Reading a Minibinder Interface One Edit at a Time

A loop tryptophan, flanked by a glutamate and an isoleucine, is the landmark of this site. It belongs to our target, a methylated-DNA-[protein]-cysteine S-methyltransferase DNA binding domain-containing protein from Bacillaceae. Every structure and outcome here is computed, and none is measured.

The target sequence is: MTQDFKQQVIQIVTSIPSGEWISYGDVAVLAGRPRAARAVSSILKREGDALPWHRVVAKGGRISIKEPELRRIQIQKLESEGLVISRSGAIM

The starting minibinder, 71 residues long, is: QPSKIPTPVPVPIPIGGGKPFVVLVPLTLDKFKKFIEEFKKKVKKDDEVQREALKILERLYERYKERARRQ

This is the structural model for those sequences.
């Protein structure tokens, strides 16, 4: 993974406004590597709270994090920004 | 700050050279639609990233339009 791709992912994610979201796959496309959604997820894990990682979700607005504590944190952050999350775990 | 100018929503667009740039997208749906129409004219058919970025912009437009209808 080149430094340019990581820098692009950081710039894109940092720019997501509160109350908005973008999918991992769409971040990968916008960063210039359409098939690199897993690399986006890895970058977000390593950067942690330095980025608004909670605004990046799976296709269709689905919350895909499986770890219960981290999943709950993501949902809480999204709700604090005015988003509504369905019982099935999708941003409405 | 101008009180009536829509706040731009940054949308990073990859255009040639491999570096992303942030596109300021006006909150008004009409201006966003016009931006997408202009971007569509510049998309190279053999550039996968540009084609996929266009699809993303179209999806964002539909999402913003639906949100505006619910308000």
């Amino acid at each position: 993974m080149t430094q340019d791709f990581k820098q692009q992912v950081i710039q894109i994610v940092t720019s997501i406004p509160s109350g908005e979201w973008i999918s991992y796959g769409d971040v990968a496309v916008l960063a210039g590597r359409p098939r690199a959604a897993r690399a986006v997820s890895s970058i977000l894990k390593r950067e942690g709270d330095a980025l608004p990682w909670h605004r990046v979700v799976a296709k269709g607005g689905r919350i895909s994090i499986k770890e219960p504590e981290l999943r709950r944190i993501q949902i809480q952050k999204l709700e604090s920004e005015g988003l509504v999350i369905s019982r099935s775990g999708a941003i409405m | 700050q101008p009180s009536k100018i829509p706040t731009p929503v940054p949308v990073p667009i990859p255009i040639g050279g491999g570096k992303p740039f942030v596109v300021l997208v006006p909150l008004t749906l009409d201006k966003f639609k016009k931006f997408i129409e202009e971007f569509k004219k510049k998309v190279k058919k053999d550039d996968e990233v540009q084609r996929e970025a266009l699809k993303i912009l179209e999806r964002l437009y539909e999402r913003y339009k639906e949100r505006a209808r619910r308000q």

Each step makes one edit to the baseline, the best binder design so far.

What is the verdict on Arg63 to His? Prediction: detrimental, so the baseline stays. From the binder's second helix, arginine forms a salt bridge with target Glu20, rests against target Trp21 and hydrogen-bonds to its backbone. Histidine holds no lasting contact, probably because it is shorter and mostly uncharged.

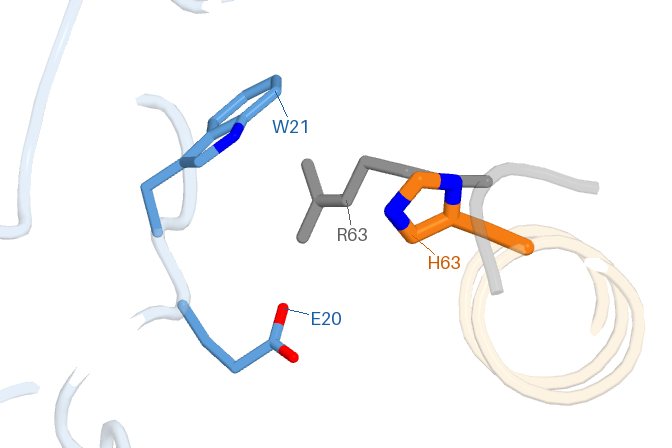
Arg63 to His, with the old side chain in gray, the new one in orange, and target Glu20 and Trp21 in blue. Only one of the repeated predictions is pictured each time, with dashes for its possible hydrogen bonds; the description keeps to bonds found in a majority of the models.

For binding, is Ile56 to Phe an upgrade or a downgrade? Prediction: an upgrade, and the new baseline. This second-helix position keeps target Asp26 and Leu30 while trading Val29 for Ile22. The larger ring seems to span the hydrophobic patch better.

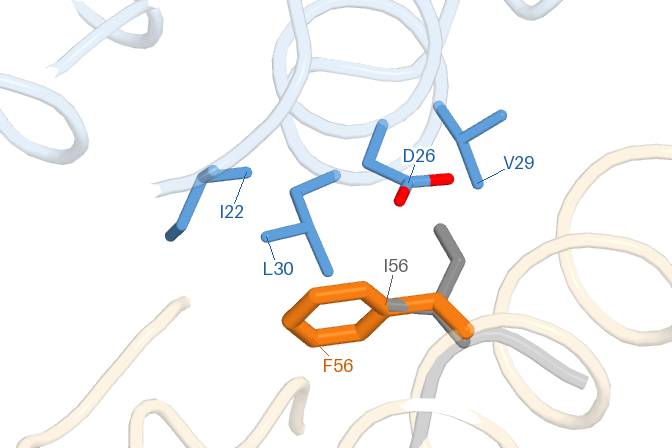
Ile56 to Phe, with target Ile22, Asp26, Val29 and Leu30.

With Ala53 to Met, is binding tightened or loosened? Prediction: seemingly neither, so alanine stays. On the second helix, alanine only grazes target Val29, whereas methionine lies against Val29 and Leu30. Binder Glu52 gains target Pro34, but binder Phe56 loses target Ile22, so the changes may cancel.

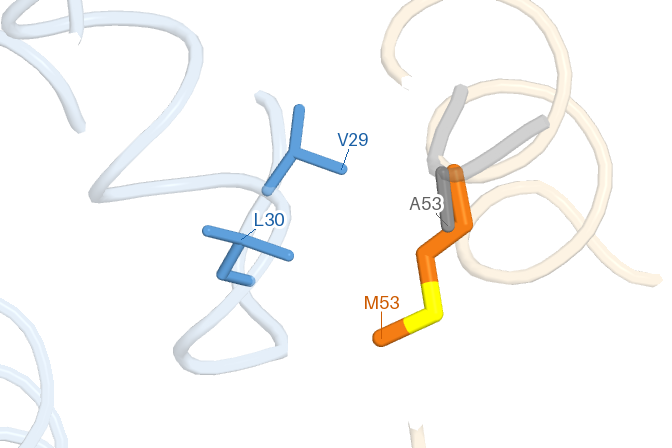
Ala53 to Met, with target Val29 and Leu30.

Does Pro20 to Tyr compromise recognition of the target? Prediction: no, recognition improves greatly, and tyrosine joins the baseline. In the binder's second strand, proline touches target Leu30 and Gly32. Tyrosine keeps the Leu30 packing and adds a backbone-to-backbone hydrogen bond with it. Nearby, binder Lys19 meets target Gln8, while binder Phe21 and Val22 engage target Gln11. Proline lacks a backbone amide hydrogen, so replacing it plausibly helps the strand settle.

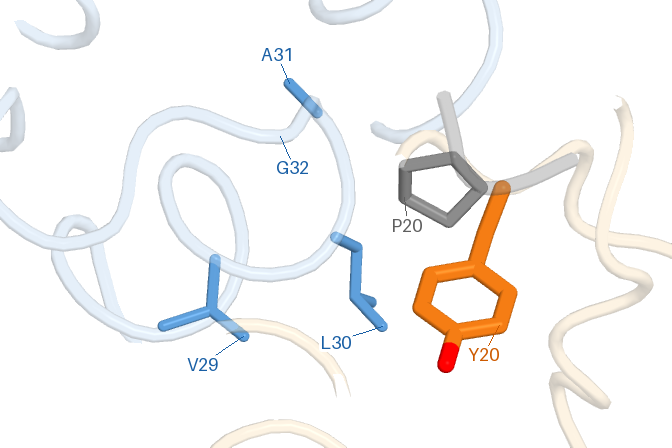
Pro20 to Tyr, with target Val29, Leu30, Ala31 and Gly32.

Does Arg59 to Ala hurt or help binding? Prediction: it hurts badly, and arginine stays. This second-helix arginine makes a salt bridge with target Asp26; with alanine, the binder cannot be placed reliably on the target. The charge pair looks like an anchor.

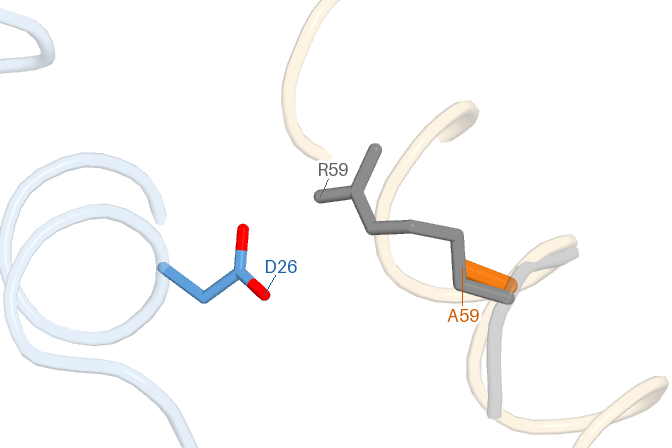
Arg59 to Ala, with target Asp26.

If the Tyr20 to Ile variant were made, would it lose grip? Prediction: yes, its grip would loosen sharply, so tyrosine remains. The packing and backbone bond with target Leu30 give way to a backbone bond with target Gln8, and binder Val22 leaves target Ser15 for Leu30. Merely removing proline is apparently insufficient; the aromatic side chain seems to matter too.

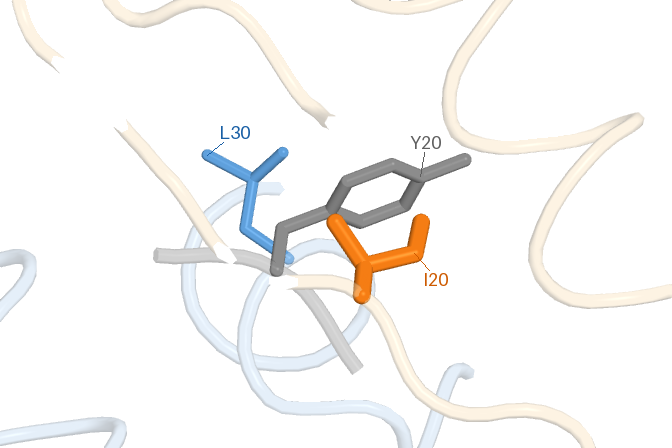
Tyr20 to Ile, with target Leu30.

What is the verdict on Phe56 to Tyr? Prediction: strongly detrimental, and the baseline holds. Both rings meet target Ile22, Asp26 and Leu30, so local contacts do not explain the drop. Farther off, binder Lys19 and Val22 lose target Gln8 and Ser15, respectively. The added hydroxyl may be costly to bury.

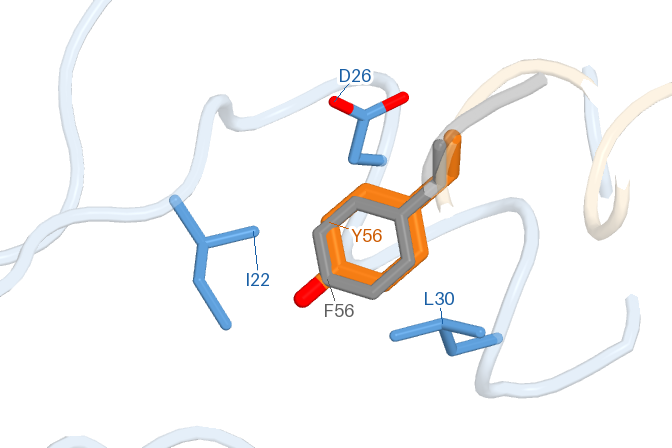
Phe56 to Tyr, with target Ile22, Asp26 and Leu30.

Is Arg63 to Phe an upgrade or a downgrade for binding? Prediction: a severe downgrade, and it is set aside. Where arginine engages target Glu20 and Trp21, phenylalanine leaves the binder's placement uncertain. A nonpolar ring presumably cannot replace arginine's polar interactions.

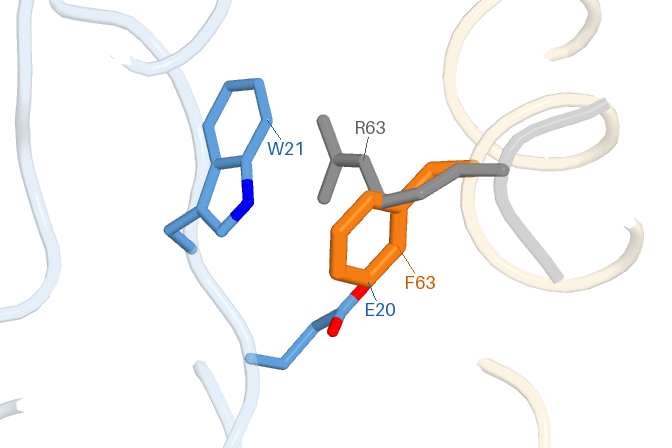
Arg63 to Phe, overlaid on the baseline's pose, with target Glu20 and Trp21.

With Arg63 to Gln, is binding tightened or loosened? Prediction: much loosened, by the look of it, so arginine stays. Again no trustworthy bound arrangement emerges. Glutamine can donate hydrogen bonds, but likely lacks the reach and charge that suit target Glu20 and Trp21.

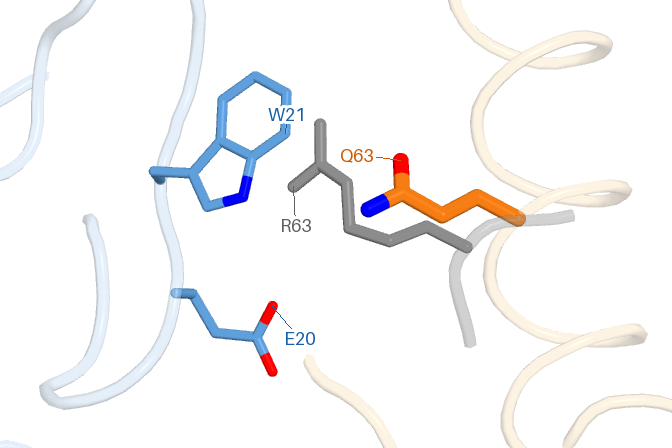
Arg63 to Gln, with target Glu20 and Trp21.

Does Leu60 to Gln compromise recognition? Prediction: yes, severely, and leucine is kept. Leucine only brushes target Glu20, and glutamine only brushes Trp21, so direct contacts explain little. Binder Lys19 and Val22 again lose target Gln8 and Ser15. Perhaps this second-helix leucine supports the binder's own fold.

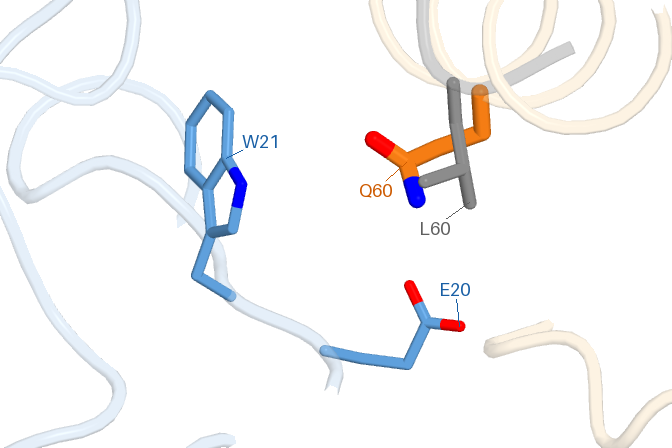
Leu60 to Gln, with target Glu20 and Trp21.

Does Glu52 to Trp hurt or help binding? Prediction: it hurts greatly, leaving the baseline unchanged. Tryptophan keeps target Val29 and adds Pro34, but its second-helix neighbours Glu48 and Val49 lose their packing against target Pro34 and Gly32, respectively. The bulky ring may crowd them away.

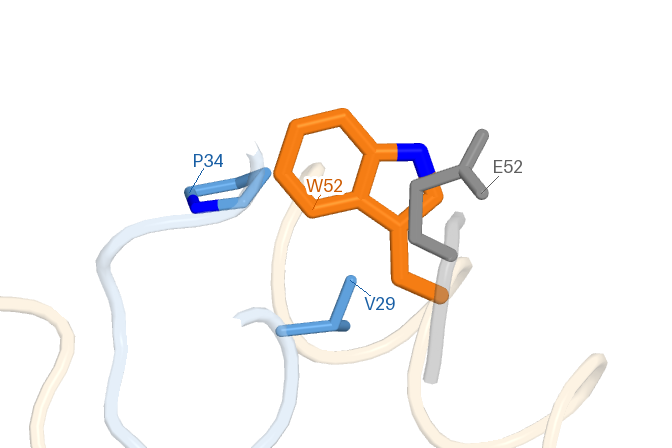
Glu52 to Trp, with target Val29 and Pro34.

Would the Pro10 to Lys variant lose grip on the target? Prediction: yes, by a wide margin, so proline stays. In the first strand, proline sits against target Ile22, while lysine hardly reaches target Ser15. The binder shifts, its Pro12 losing target Leu30 and its Lys19 losing target Asp4 and Gln8. A compact, rigid residue probably keeps the strands positioned.

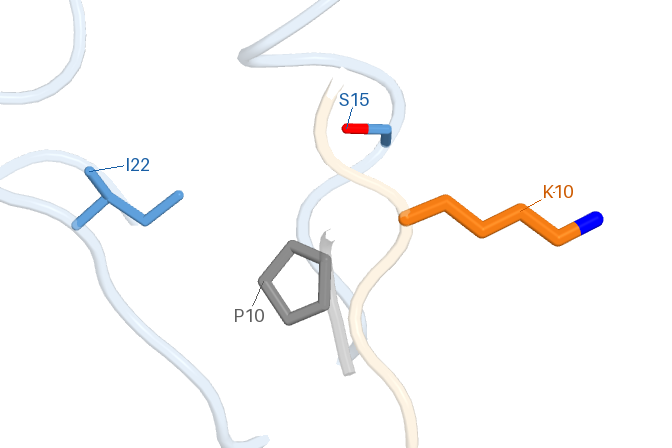
Pro10 to Lys, with target Ser15 and Ile22.

What is the verdict on Leu24 to Trp? Prediction: beneficial, and it enters the baseline. Leucine, in the second strand, touches target Ser15 and Pro17. Tryptophan extends this to Ile16, Glu20 and Ile22, and hydrogen-bonds to the side chain and backbone of Ser15. Its broad ring and polar nitrogen appear to outweigh the losses: binder Val22 releases target Ser15, and binder Arg63 gives up its salt bridge with target Glu20.

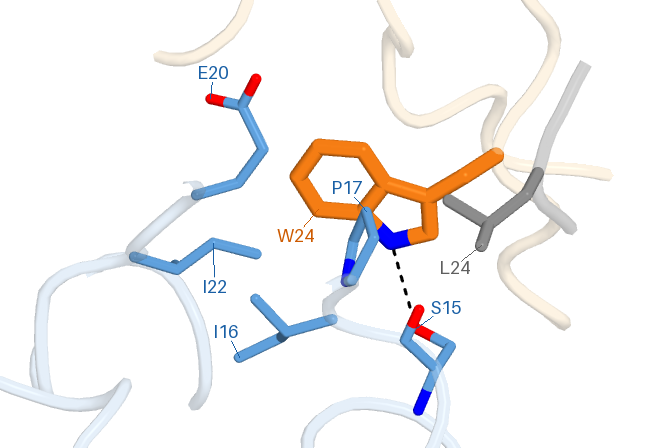
Leu24 to Trp, with target Ser15, Ile16, Pro17, Glu20 and Ile22.

For binding, is Trp24 to Tyr an upgrade or a downgrade? Prediction: neither, a sideways move, so tryptophan remains. Tyrosine still covers target Ser15, Ile16 and Pro17, without the hydrogen bonds or the reach to Glu20 and Ile22. This suggests that the shared aromatic packing matters more than those extras.

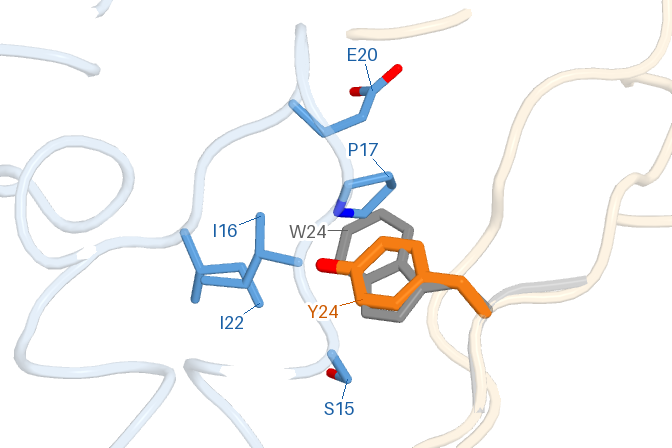
Trp24 to Tyr, with target Ser15, Ile16, Pro17, Glu20 and Ile22.

With Glu48 to Tyr, is binding tightened or loosened? Prediction: seemingly neither, and glutamate stays. Both side chains reach from the second helix to target Pro34. Tyrosine replaces the salt bridge to target Arg35 with packing against it, apparently an even trade.

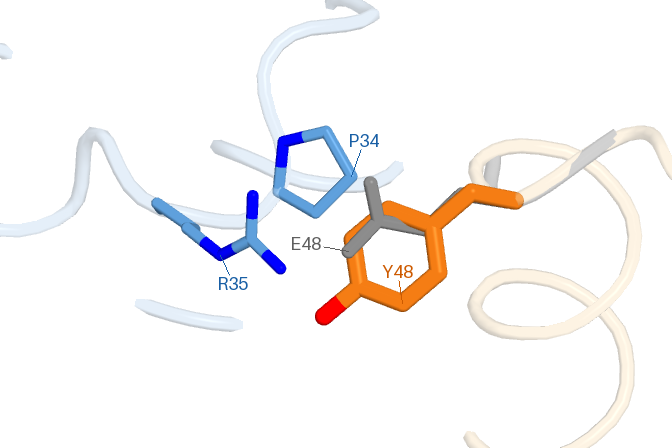
Glu48 to Tyr, with target Pro34 and Arg35.

Does Pro12 to Leu compromise recognition? Prediction: no, recognition is about the same, and proline is kept. Either first-strand residue offers target Leu30 a nonpolar surface, which may be enough. Binder Lys19, Tyr20 and Val22 shed some contacts without evident cost.

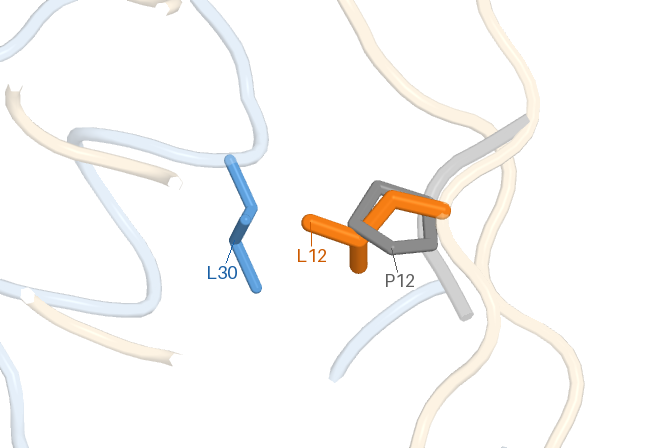
Pro12 to Leu, with target Leu30.

Does Arg70 to Trp hurt or help binding? Prediction: neither, so the baseline stands. At the end of the second helix, arginine just skims target Met92, and tryptophan finds no stable partner. The position seems too peripheral to matter.

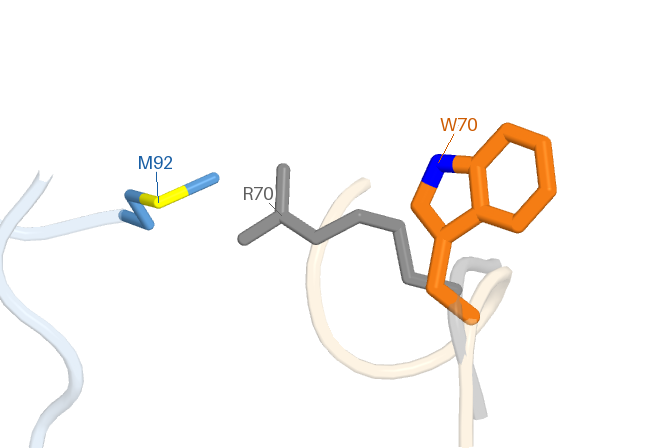
Arg70 to Trp, with target Met92.

The best design carries Ile56 to Phe, Pro20 to Tyr and Leu24 to Trp. Its interface is modelled with confidence, and it is predicted to bind far better than the start.

Its sequence is: QPSKIPTPVPVPIPIGGGKYFVVWVPLTLDKFKKFIEEFKKKVKKDDEVQREALKFLERLYERYKERARRQ

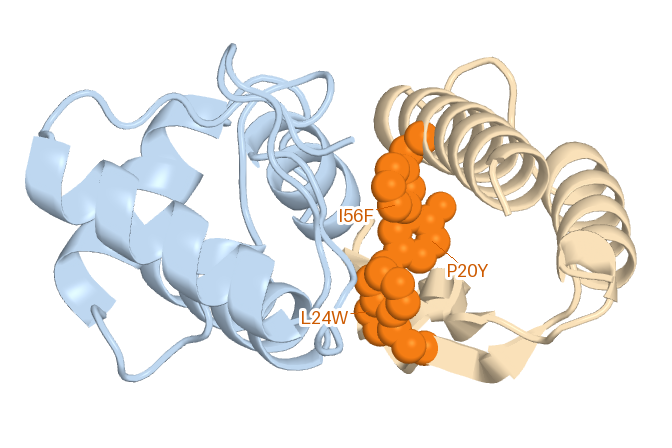
The final complex, with the target in pale blue, the binder in pale orange, and binder Tyr20, Trp24 and Phe56 as orange spheres.

What, then, does this target want? The predictions favor aromatic side chains at three binder positions: tyrosine at 20 against target Leu30, tryptophan or tyrosine at 24 over target Ser15 to Pro17, and phenylalanine at 56 between target Ile22 and Leu30. They also favor arginine at 59, paired with target Asp26, and at 63, where it holds target Trp21 even without the Glu20 salt bridge. Binder Pro10 and Leu60 are worth keeping, probably as nonpolar supports, while binder positions 12, 48, 53 and 70 tolerate the edits tried.

The predictions argue against replacing either of those arginines, adding a hydroxyl to binder Phe56, putting proline or isoleucine at 20, bringing polar side chains to 10 or 60, or loading position 52 with a bulky ring.